Mutating a nanobody against Borreliella burgdorferi ParB

Target, the probable chromosome-partitioning protein ParB (possibly one domain of it): MDGVFKMIDIHLLDIDNDQPRKSVSLVELEELSISIKENGILQPLIVCKANDRYKIIVGERRFRAAKLIQLTNIPVIEVDIKESCKDFMPLVENIQRENFTPVEEAYAYKNIMNKYSLTQKDLSEKIGKSRTYISNLVRILDLEQEILNAIHRKEISFGHAKVILSLKDRQDRYNLYLIILKKKFSVRDAEKYVKNFSKSIVKKRELEQDPFLNNIKEFLFDKIQTKIDIKGNQNKGKIEIEYFTAGDLKRIVSLFGHSS

Starting nanobody: QVQLQESGGGLVQPGGSLRLSCAASGFILNIFSLSWVRQAPGEGREWVSAIFWILGIKYYADSVKGRFTIARDNVKNTLYLLMDSLKSDDTAVYYCARFPDDDGLDLAKAIWGQGTQVTVSS

Structure prediction before any mutation:
């Protein structure tokens, strides 16, 4: 898609969305205005023509900063997105045409969802991708910068990234990432790692679900009125009693006949 | 740490060709990733070319349109500027720059390379 460069009277430019943005700081706009005053607008705004006016697709902050310093002529690139001044589908088509990397695709879809107030379900219905695909894709943006760079540079695959995301704890995710790099895990190797990790968690949960121990835990809570945890099994274990203040400690100890 | 490193500049005769490269490290791509900007001696900076990534729009200044081609290798995380039919007016230091999302004009927040000299002289 090629755009046409133009210098446009600022009074012909309109913001695409009238809803107030929660905090474009006046300080930040003033800083940007100083840069524009010193250097001009280096990067043109992206606009589309609507009647005899232009709607801003990209460059809303530049537009607002330019207004603060009363700039009259604004460099823009006019694009023919036809009815796409109101619609996000031309953006989606471009993402699909350009063979974006997973990181790029995730970022683009997140921006589209934010700009048009779409849920992942809304987007999935419009573009014909599963909700799971979009969810996994967008979630990779929560990974640390180092992992994102590795995905982008194909040092690890999107398949690896999906396995990393199946772990809930950030430290567990990072540890798996390091193992994948150092041991050169295949996606299958990474899946085995997570499966064994999950079995360990399930075993721990099953041990903690002992009905006898749970009954004792409830009994102790009723008597002591503070958090009780039992670690171990019926034959060997620990009972942990949490207290949060010195008064709490004295109260708990007094239940066992200690006069304090 | 995001870093940009330009290469491929040099001395060339009018009508000649050069390919500039910009390698990015530690880089997260966004919808306004990478641009080429040049500065001739004693002049201000000129926005030569850019890729507006999410929209798929390629921008070229009128002074270079038809002669220069911007390209990107996503796997190598490298931006290219292919320069054909070079003129003496193209003599400048060429910078690769990354501008934040909607803040593309905030030079304080932009990440710049060191620049590579292009000299077109007979």
């Amino acid at each position: 898609m090629d755009g046409v460069f133009k210098m446009i009277d600022i009074h012909l430019l309109d913001i695409d969305n009238d809803q107030p943005r929660k905090s474009v700081s006046l300080v930040e706009l003033e800083e940007l205005s100083i840069s524009i005053k010193e250097n001009g607008i280096l990067q043109p705004l992206i606009v589309c023509k609507a009647n005899d006016r232009y709607k801003i697709i990209v460059g809303e902050r530049r537009f607002r900063a330019a207004k603060l310093i009363q700039l009259t002529n604004i460099p823009v690139i006019e694009v023919d997105i036809k009815e796409s001044c109101k619609d996000f589908m031309p953006l989606v088509e471009n993402i699909q045409r350009e063979n974006f990397t997973p990181v790029e695709e995730a970022y683009a879809y997140k921006n589209i969802m934010n700009k048009y107030s779409l849920t992942q379900k809304d987007l999935s219905e419009k573009i014909g991708k599963s909700r799971t695909y979009i969810s996994n894709l967008v979630r990779i943006l929560d990974l640390e910068q180092e992992i994102l760079n590795a995905i982008h540079r194909k040092e690890i695959s999107f398949g690896h990234a999906k396995v990393i995301l199946s772990l809930k704890d950030r430290q567990d995710r990072y540890n798996l990432y390091l193992i994948i790099l150092k041991k050169k895990f295949s996606v299958r190797d990474a899946e085995k790692y997570v499966k064994n990790f999950s079995k360990s968690i399930v075993k721990k949960r099953e041990l903690e679900q002992d009905p006898f121990l749970n009954n004792i835990k409830e009994f102790l809570f009723d008597k002591i009125q503070t958090k009780i945890d039992i670690k171990g099994n019926q034959n060997k274990g620990k009972i942990e009693i949490e207290y949060f203040t010195a008064g709490d400690l004295k109260r708990i100890v007094s239940l066992f006949g200690h006069s304090s | 740490q995001v870093q940009l490193q330009e290469s491929g500049g040099g001395l060339v005769q009018p009508g000649g060709s050069l390919r500039l490269s910009c390698a990015a490290s530690g880089f997260i791509l966004n919808i306004f990733s990478l641009s080429w900007v040049r500065q001739a001696p004693g002049e201000g900076r000129e926005w030569v070319s850019a890729i507006f990534w999410i929209l798929g729009i390629k921008y070229y200044a009128d002074s270079v349109k038809g002669r220069f081609t911007i390209a990107r290798d996503n796997v190598k995380n490298t931006l290219y500027l292919l320069m054909d039919s070079l003129k003496s007016d193209d003599t400048a230091v060429y910078y690769c720059a990354r501008f934040p999302d909607d803040d593309g004009l905030d030079l304080a927040k932009a990440i710049w390379g060191q620049g590579t000299q292009v000299t077109v002289s007979s």

Residues are numbered sequentially along each chain, not by an antibody scheme. At the outset, the binder's CDR1 lay against target helices bearing Glu104, Tyr107 and His152. CDR2 covered a largely hydrophobic surface including target Ile46, Ile77, Leu91 and Phe100, while CDR3 reached target Arg61 and Arg62. None of these binders was made or tested; all structures and outcomes were computed.

1. Under Ile28Leu and Asn30Ser, interaction with the target was predicted to be essentially unaffected. In CDR1, residue 28 exchanged target Gln145 and Leu148 for Val103 and His152. Ser30 gained a hydrogen bond to target Glu104, but binder Asn74 lost its own, and binder Asp102 lost backbone partners. Gains and losses may have cancelled, and the starting design remained the running best.

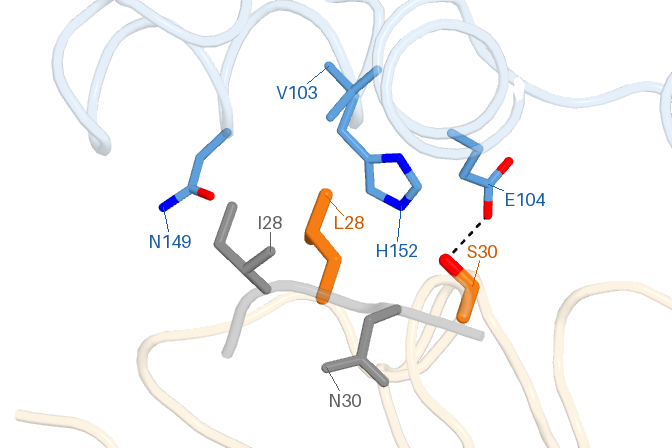
Ile28Leu and Asn30Ser near target Val103, Glu104 and His152, with old side chains gray, new ones orange and target residues blue. These views use one predicted model apiece and draw its polar contacts as dashes; the discussion ignores those that don't recur across predictions.

2. Asp101Leu with Gly104Leu appeared to impair predicted binding. In CDR3, Asp101 had made no lasting contact, and Gly104 had only grazed target Gln43 and Arg62. The variant could not be placed reliably, so any explanation, such as bulky leucines distorting the loop, was conjecture.

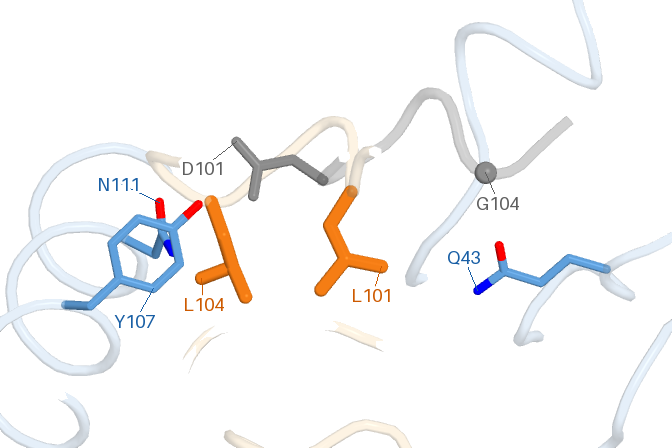
Gly104Leu and Asp101Leu, laid onto the earlier pose, with target Gln43, Tyr107 and Asn111.

3. Relative to the running best, Trp53Lys with Leu55Trp seemed to disfavor complex formation in the model. These CDR2 positions had rested on target Phe100 and Leu91, respectively, and their new placement was uncertain. Adding both charge and bulk may have suited this nonpolar surface poorly.

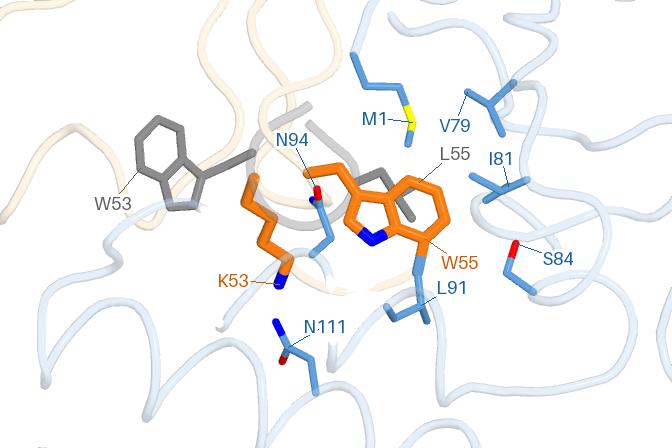
Leu55Trp and Trp53Lys with target Val79, Leu91, Asn94 and Asn111.

4. With Ile54Phe, Leu55Phe and Asp102Leu, interaction was predicted to be disfavored. Binder Ile54 had touched target Ala108 and bonded through its backbone to target Asn94, while binder Asp102 had hydrogen-bonded to the target backbone from Gly59 to Arg61. A leucine side chain cannot form such bonds, and the rings may have crowded CDR2, but no dependable structure emerged to show either.

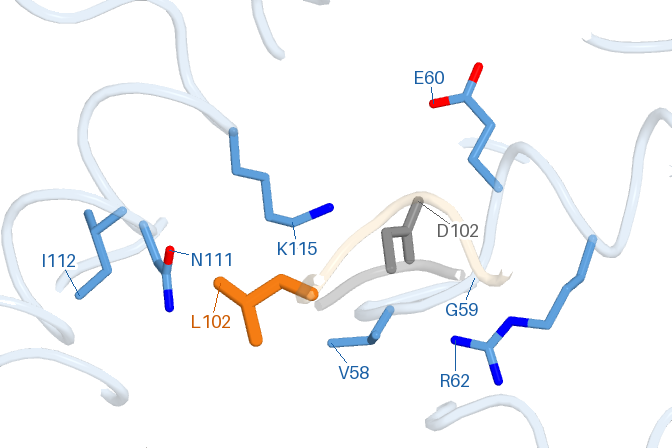
Asp102Leu with target Gly59, Glu60 and Arg62.

5. Gly26Asn, Ile31Met and Gly56Phe appeared to have little effect on computed binding. Asn26 found no stable partner, Met31 kept isoleucine's contact with target Tyr107, and Phe56 reached target Glu98 and Phe100. The binder shifted, gaining backbone hydrogen bonds through its Leu55 and Lys58 while losing those made by its Asn74, plausibly an even trade. The mutations were not kept.

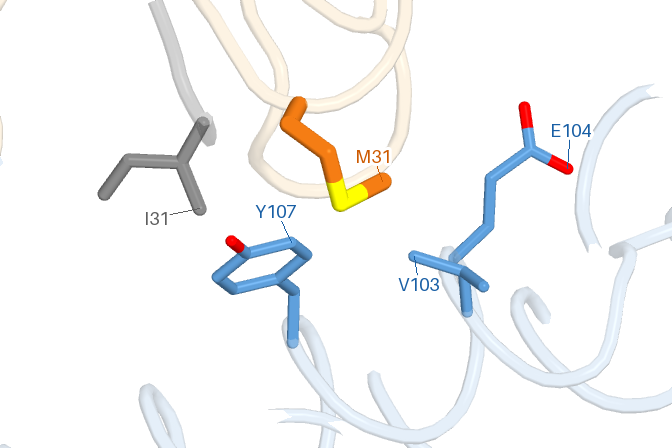
Ile31Met with target Val103, Glu104 and Tyr107, the old binder laid onto the new pose.

6. Compared with the running best, Trp53Phe with Leu105Asp seemed to favor modelled complex formation. The smaller ring at 53 retained target Phe100 and added Glu104, Tyr107 and Ala108, suggesting a closer fit against that helix. In CDR3, Leu105 had lain against target Ile36, Ile41, Leu42 and Arg62. Aspartate instead paired its negative charge with that arginine and hydrogen-bonded to the target Leu42 backbone. Both mutations were carried forward, although their contributions could not be separated.

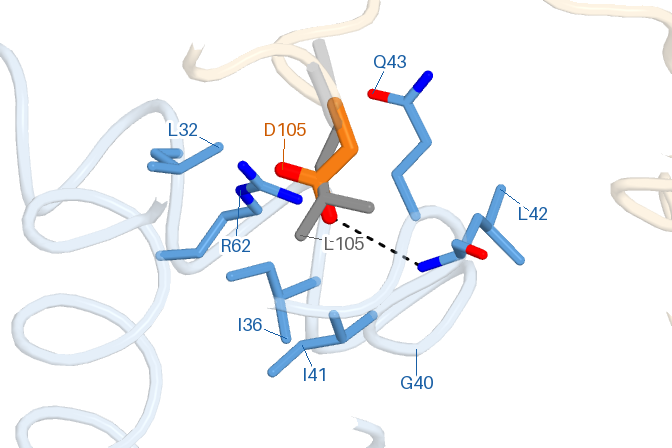
Leu105Asp with target Ile36, Ile41, Leu42 and Arg62.

7. Under Ile31Val, interaction with the target was predicted to be favored. This CDR1 residue touched target Glu104 and Tyr107 both before and after, so the contacts did not explain the gain. Valine keeps isoleucine's branching with one carbon fewer and may simply have fitted more easily. It joined the running best.

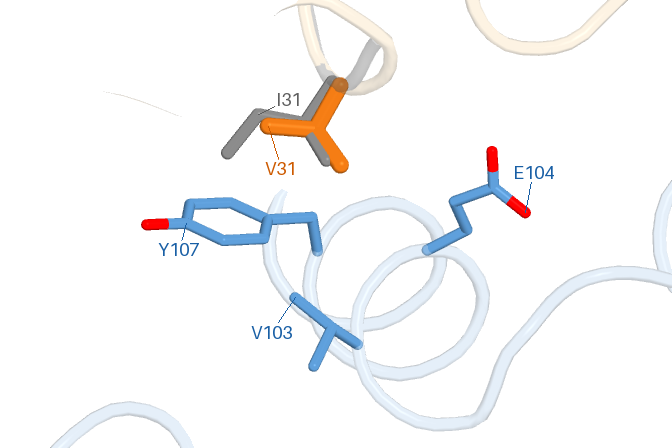
Ile31Val with target Val103, Glu104 and Tyr107.

8. Phe52Trp, Ile57Val and Phe99Trp together appeared to improve predicted binding. Trp52 held on to target Ile46 and Ile77 and exchanged Gln43 for Pro44. In CDR3, Trp99 settled against target Gln43, which the smaller phenylalanine had only brushed. Val57 preserved the contacts with target Met1, Ile46, Ile77 and Val79, and binder Gly56 gained a backbone hydrogen bond to target Met1. The broader rings may have covered the surface better, but no mutation could be credited alone. All three were kept.

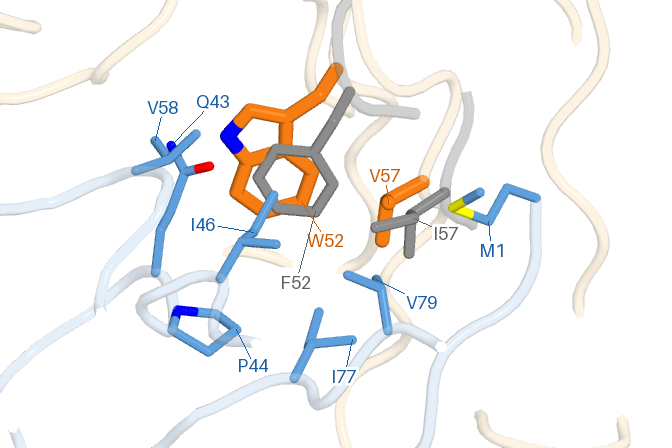
Ile57Val and Phe52Trp with target Met1, Pro44, Ile46, Ile77 and Val79.

9. Relative to the running best, Trp52Phe, Leu55Gly and Trp99Glu seemed to strongly disfavor complex formation in the model. No trustworthy pose was found. Glycine removed the side chain that had met target Ile46, Leu91 and Asn94, glutamate replaced the ring against target Gln43, and residue 52 shrank again. Lost packing was therefore a plausible cause.

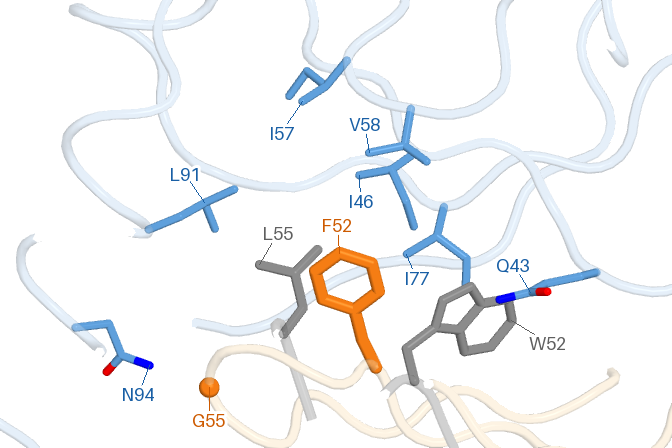
Trp52Phe and Leu55Gly with target Ile46, Ile77, Leu91 and Asn94.

10. With Gly56Leu, interaction was expected to stay about the same. Leucine preserved the backbone bond to target Met1 and added contacts with target Glu98 and Phe100. As with phenylalanine in design 5, reaching this patch brought no evident benefit, and glycine was retained.

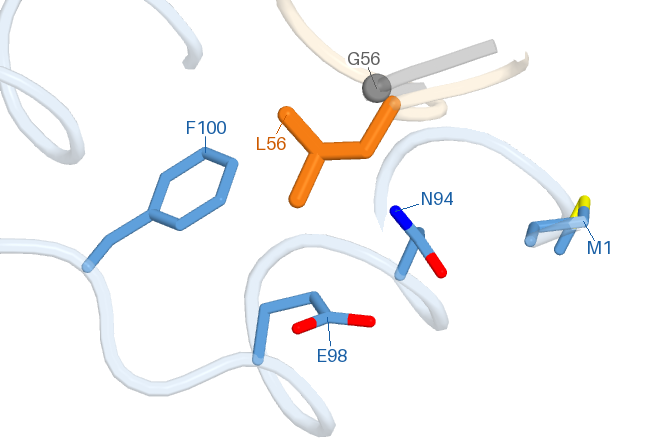
Gly56Leu with target Met1, Asn94, Glu98 and Phe100.

11. Leu55Trp, Gly56Val and Val57Trp appeared to impair computed binding severely. Both tryptophans reached target Ile81, and Val56 met target Glu98 and Phe100. However, residue 55 lost target Ile46, residue 57 lost target Ile77, and binder Tyr59 ceded target Phe5 and Pro44 to the binder's framework Trp47. The enlarged CDR2 may have been too bulky to seat properly.

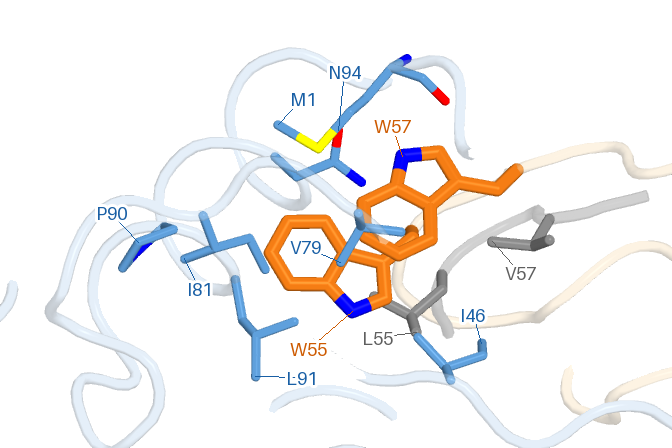
Leu55Trp and Val57Trp with target Ile46, Val79, Ile81 and Leu91.

12. Against the running best, Ser35Tyr seemed to greatly disfavor modelled complex formation. This CDR1 serine had scarcely reached target Gln43, whereas tyrosine pressed against it and formed a hydrogen bond. Neighboring contacts rearranged: binder Trp47 left target Leu42, and binder Trp52 left target Pro44 and Ile77, each finding other partners. The new bond probably came at the cost of more valuable hydrophobic packing.

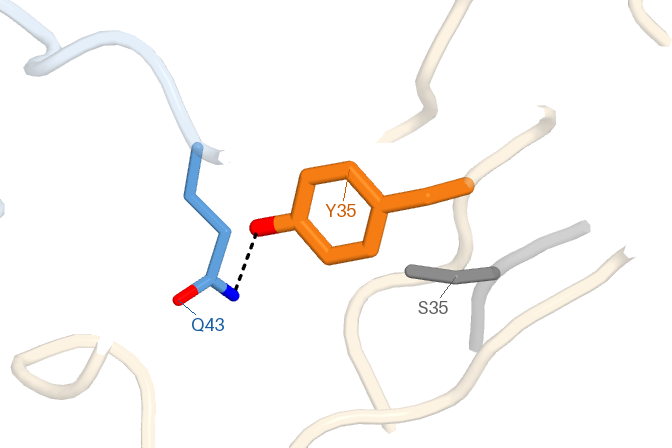
Ser35Tyr with target Gln43.

13. Under Val31Ile, Ser35Tyr and Asp103Gly, interaction was predicted to be heavily disfavored. In CDR3, Asp103 had formed salt bridges with target Arg21 and Lys115, whereas glycine merely skimmed target Arg61. Ile31 kept only target Tyr107, Tyr35 again bonded to target Gln43, and the binder shifted, its Trp52 and Phe53 both losing contacts. Ser35Tyr had been costly alone, so the share of the other mutations was unclear.

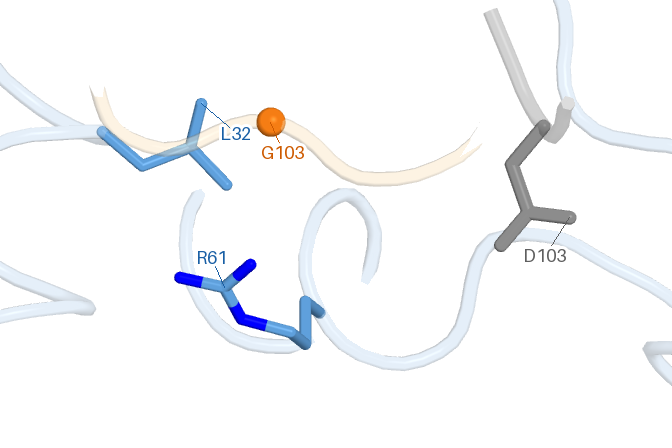
Asp103Gly with target Leu32 and Arg61, the old binder laid onto the new pose.

14. Ile28Leu appeared to have no appreciable effect on predicted binding. Isoleucine had touched target Leu148, Asn149 and His152, and leucine kept only His152. Together with design 1, this suggested that the exact packing here mattered little. The running best was unchanged.

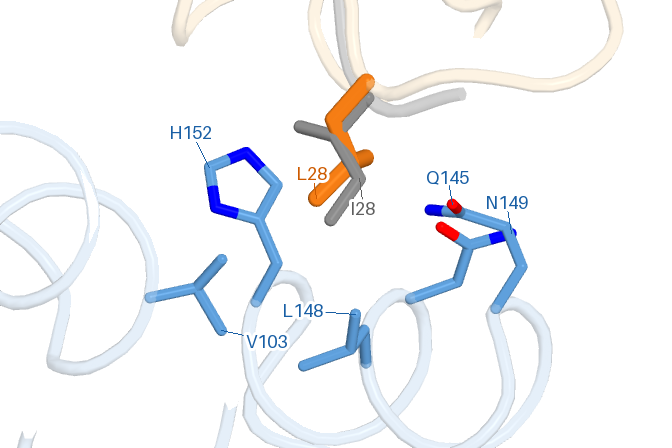
Ile28Leu with target Leu148, Asn149 and His152.

15. Relative to the running best, Asp103Leu seemed to sharply disfavor complex formation in the model. Leucine gave up the salt bridges to target Arg21 and Lys115 and a backbone hydrogen bond to target Arg62, lying instead against target Leu91, Asn111 and Ile112. Binder Trp52 and Phe53 also lost contacts. This isolated mutation suggested that nonpolar packing could not replace the charge pairing at 103.

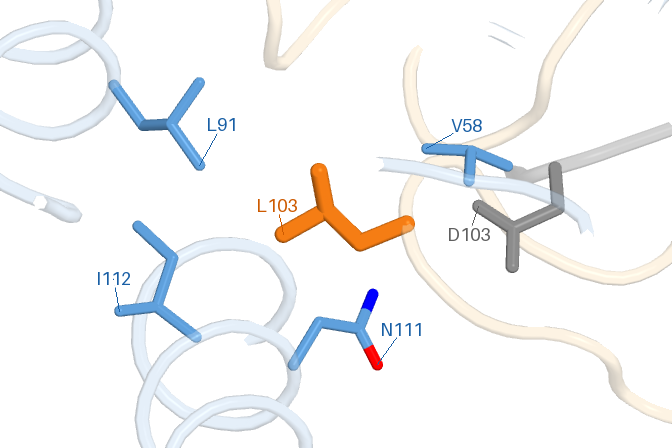
Asp103Leu with target Leu91, Asn111 and Ile112, the old binder laid onto the new pose.

The overall best was design 8, carrying Ile31Val, Phe52Trp, Trp53Phe, Ile57Val, Phe99Trp and Leu105Asp. It was predicted to be far better than the starting nanobody, and its interface was modelled with confidence.

Its sequence: QVQLQESGGGLVQPGGSLRLSCAASGFILNVFSLSWVRQAPGEGREWVSAIWFILGVKYYADSVKGRFTIARDNVKNTLYLLMDSLKSDDTAVYYCARWPDDDGDDLAKAIWGQGTQVTVSS

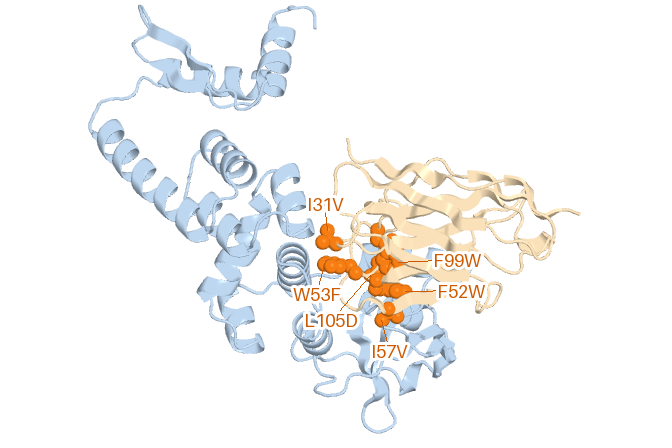
The whole final complex, with the target pale blue, the binder pale orange and side chains that differ from the start as orange spheres.

Against this target, the predictions favored a closely fitted hydrophobic CDR2. Binder Trp52 and Val57 covered target Ile46 and Ile77, binder Phe53 met target Phe100 and Tyr107, and binder Ile54 and Leu55 lay on target Leu91. Around that core, the preferred binder had a compact valine at 31, Tyr59 against target Phe5 and Pro44, and Trp99 against target Gln43. In CDR3, the predictions favored acidic side chains at 103, facing target Arg21 and Lys115, and at 105, facing target Arg62. Of these preferences, only those at 31 and 103 were isolated by single mutations.

The clearest changes to avoid were a bulky tyrosine at binder position 35 and loss of the charge at 103. Designs that made Leu55 aromatic or reduced it to glycine also fared worse, though always alongside other mutations. Leucine at 28 or 56 was tolerated without gain. Overall, the predictions favored preserving the CDR2 packing and CDR3 salt bridges over adding contacts at their expense.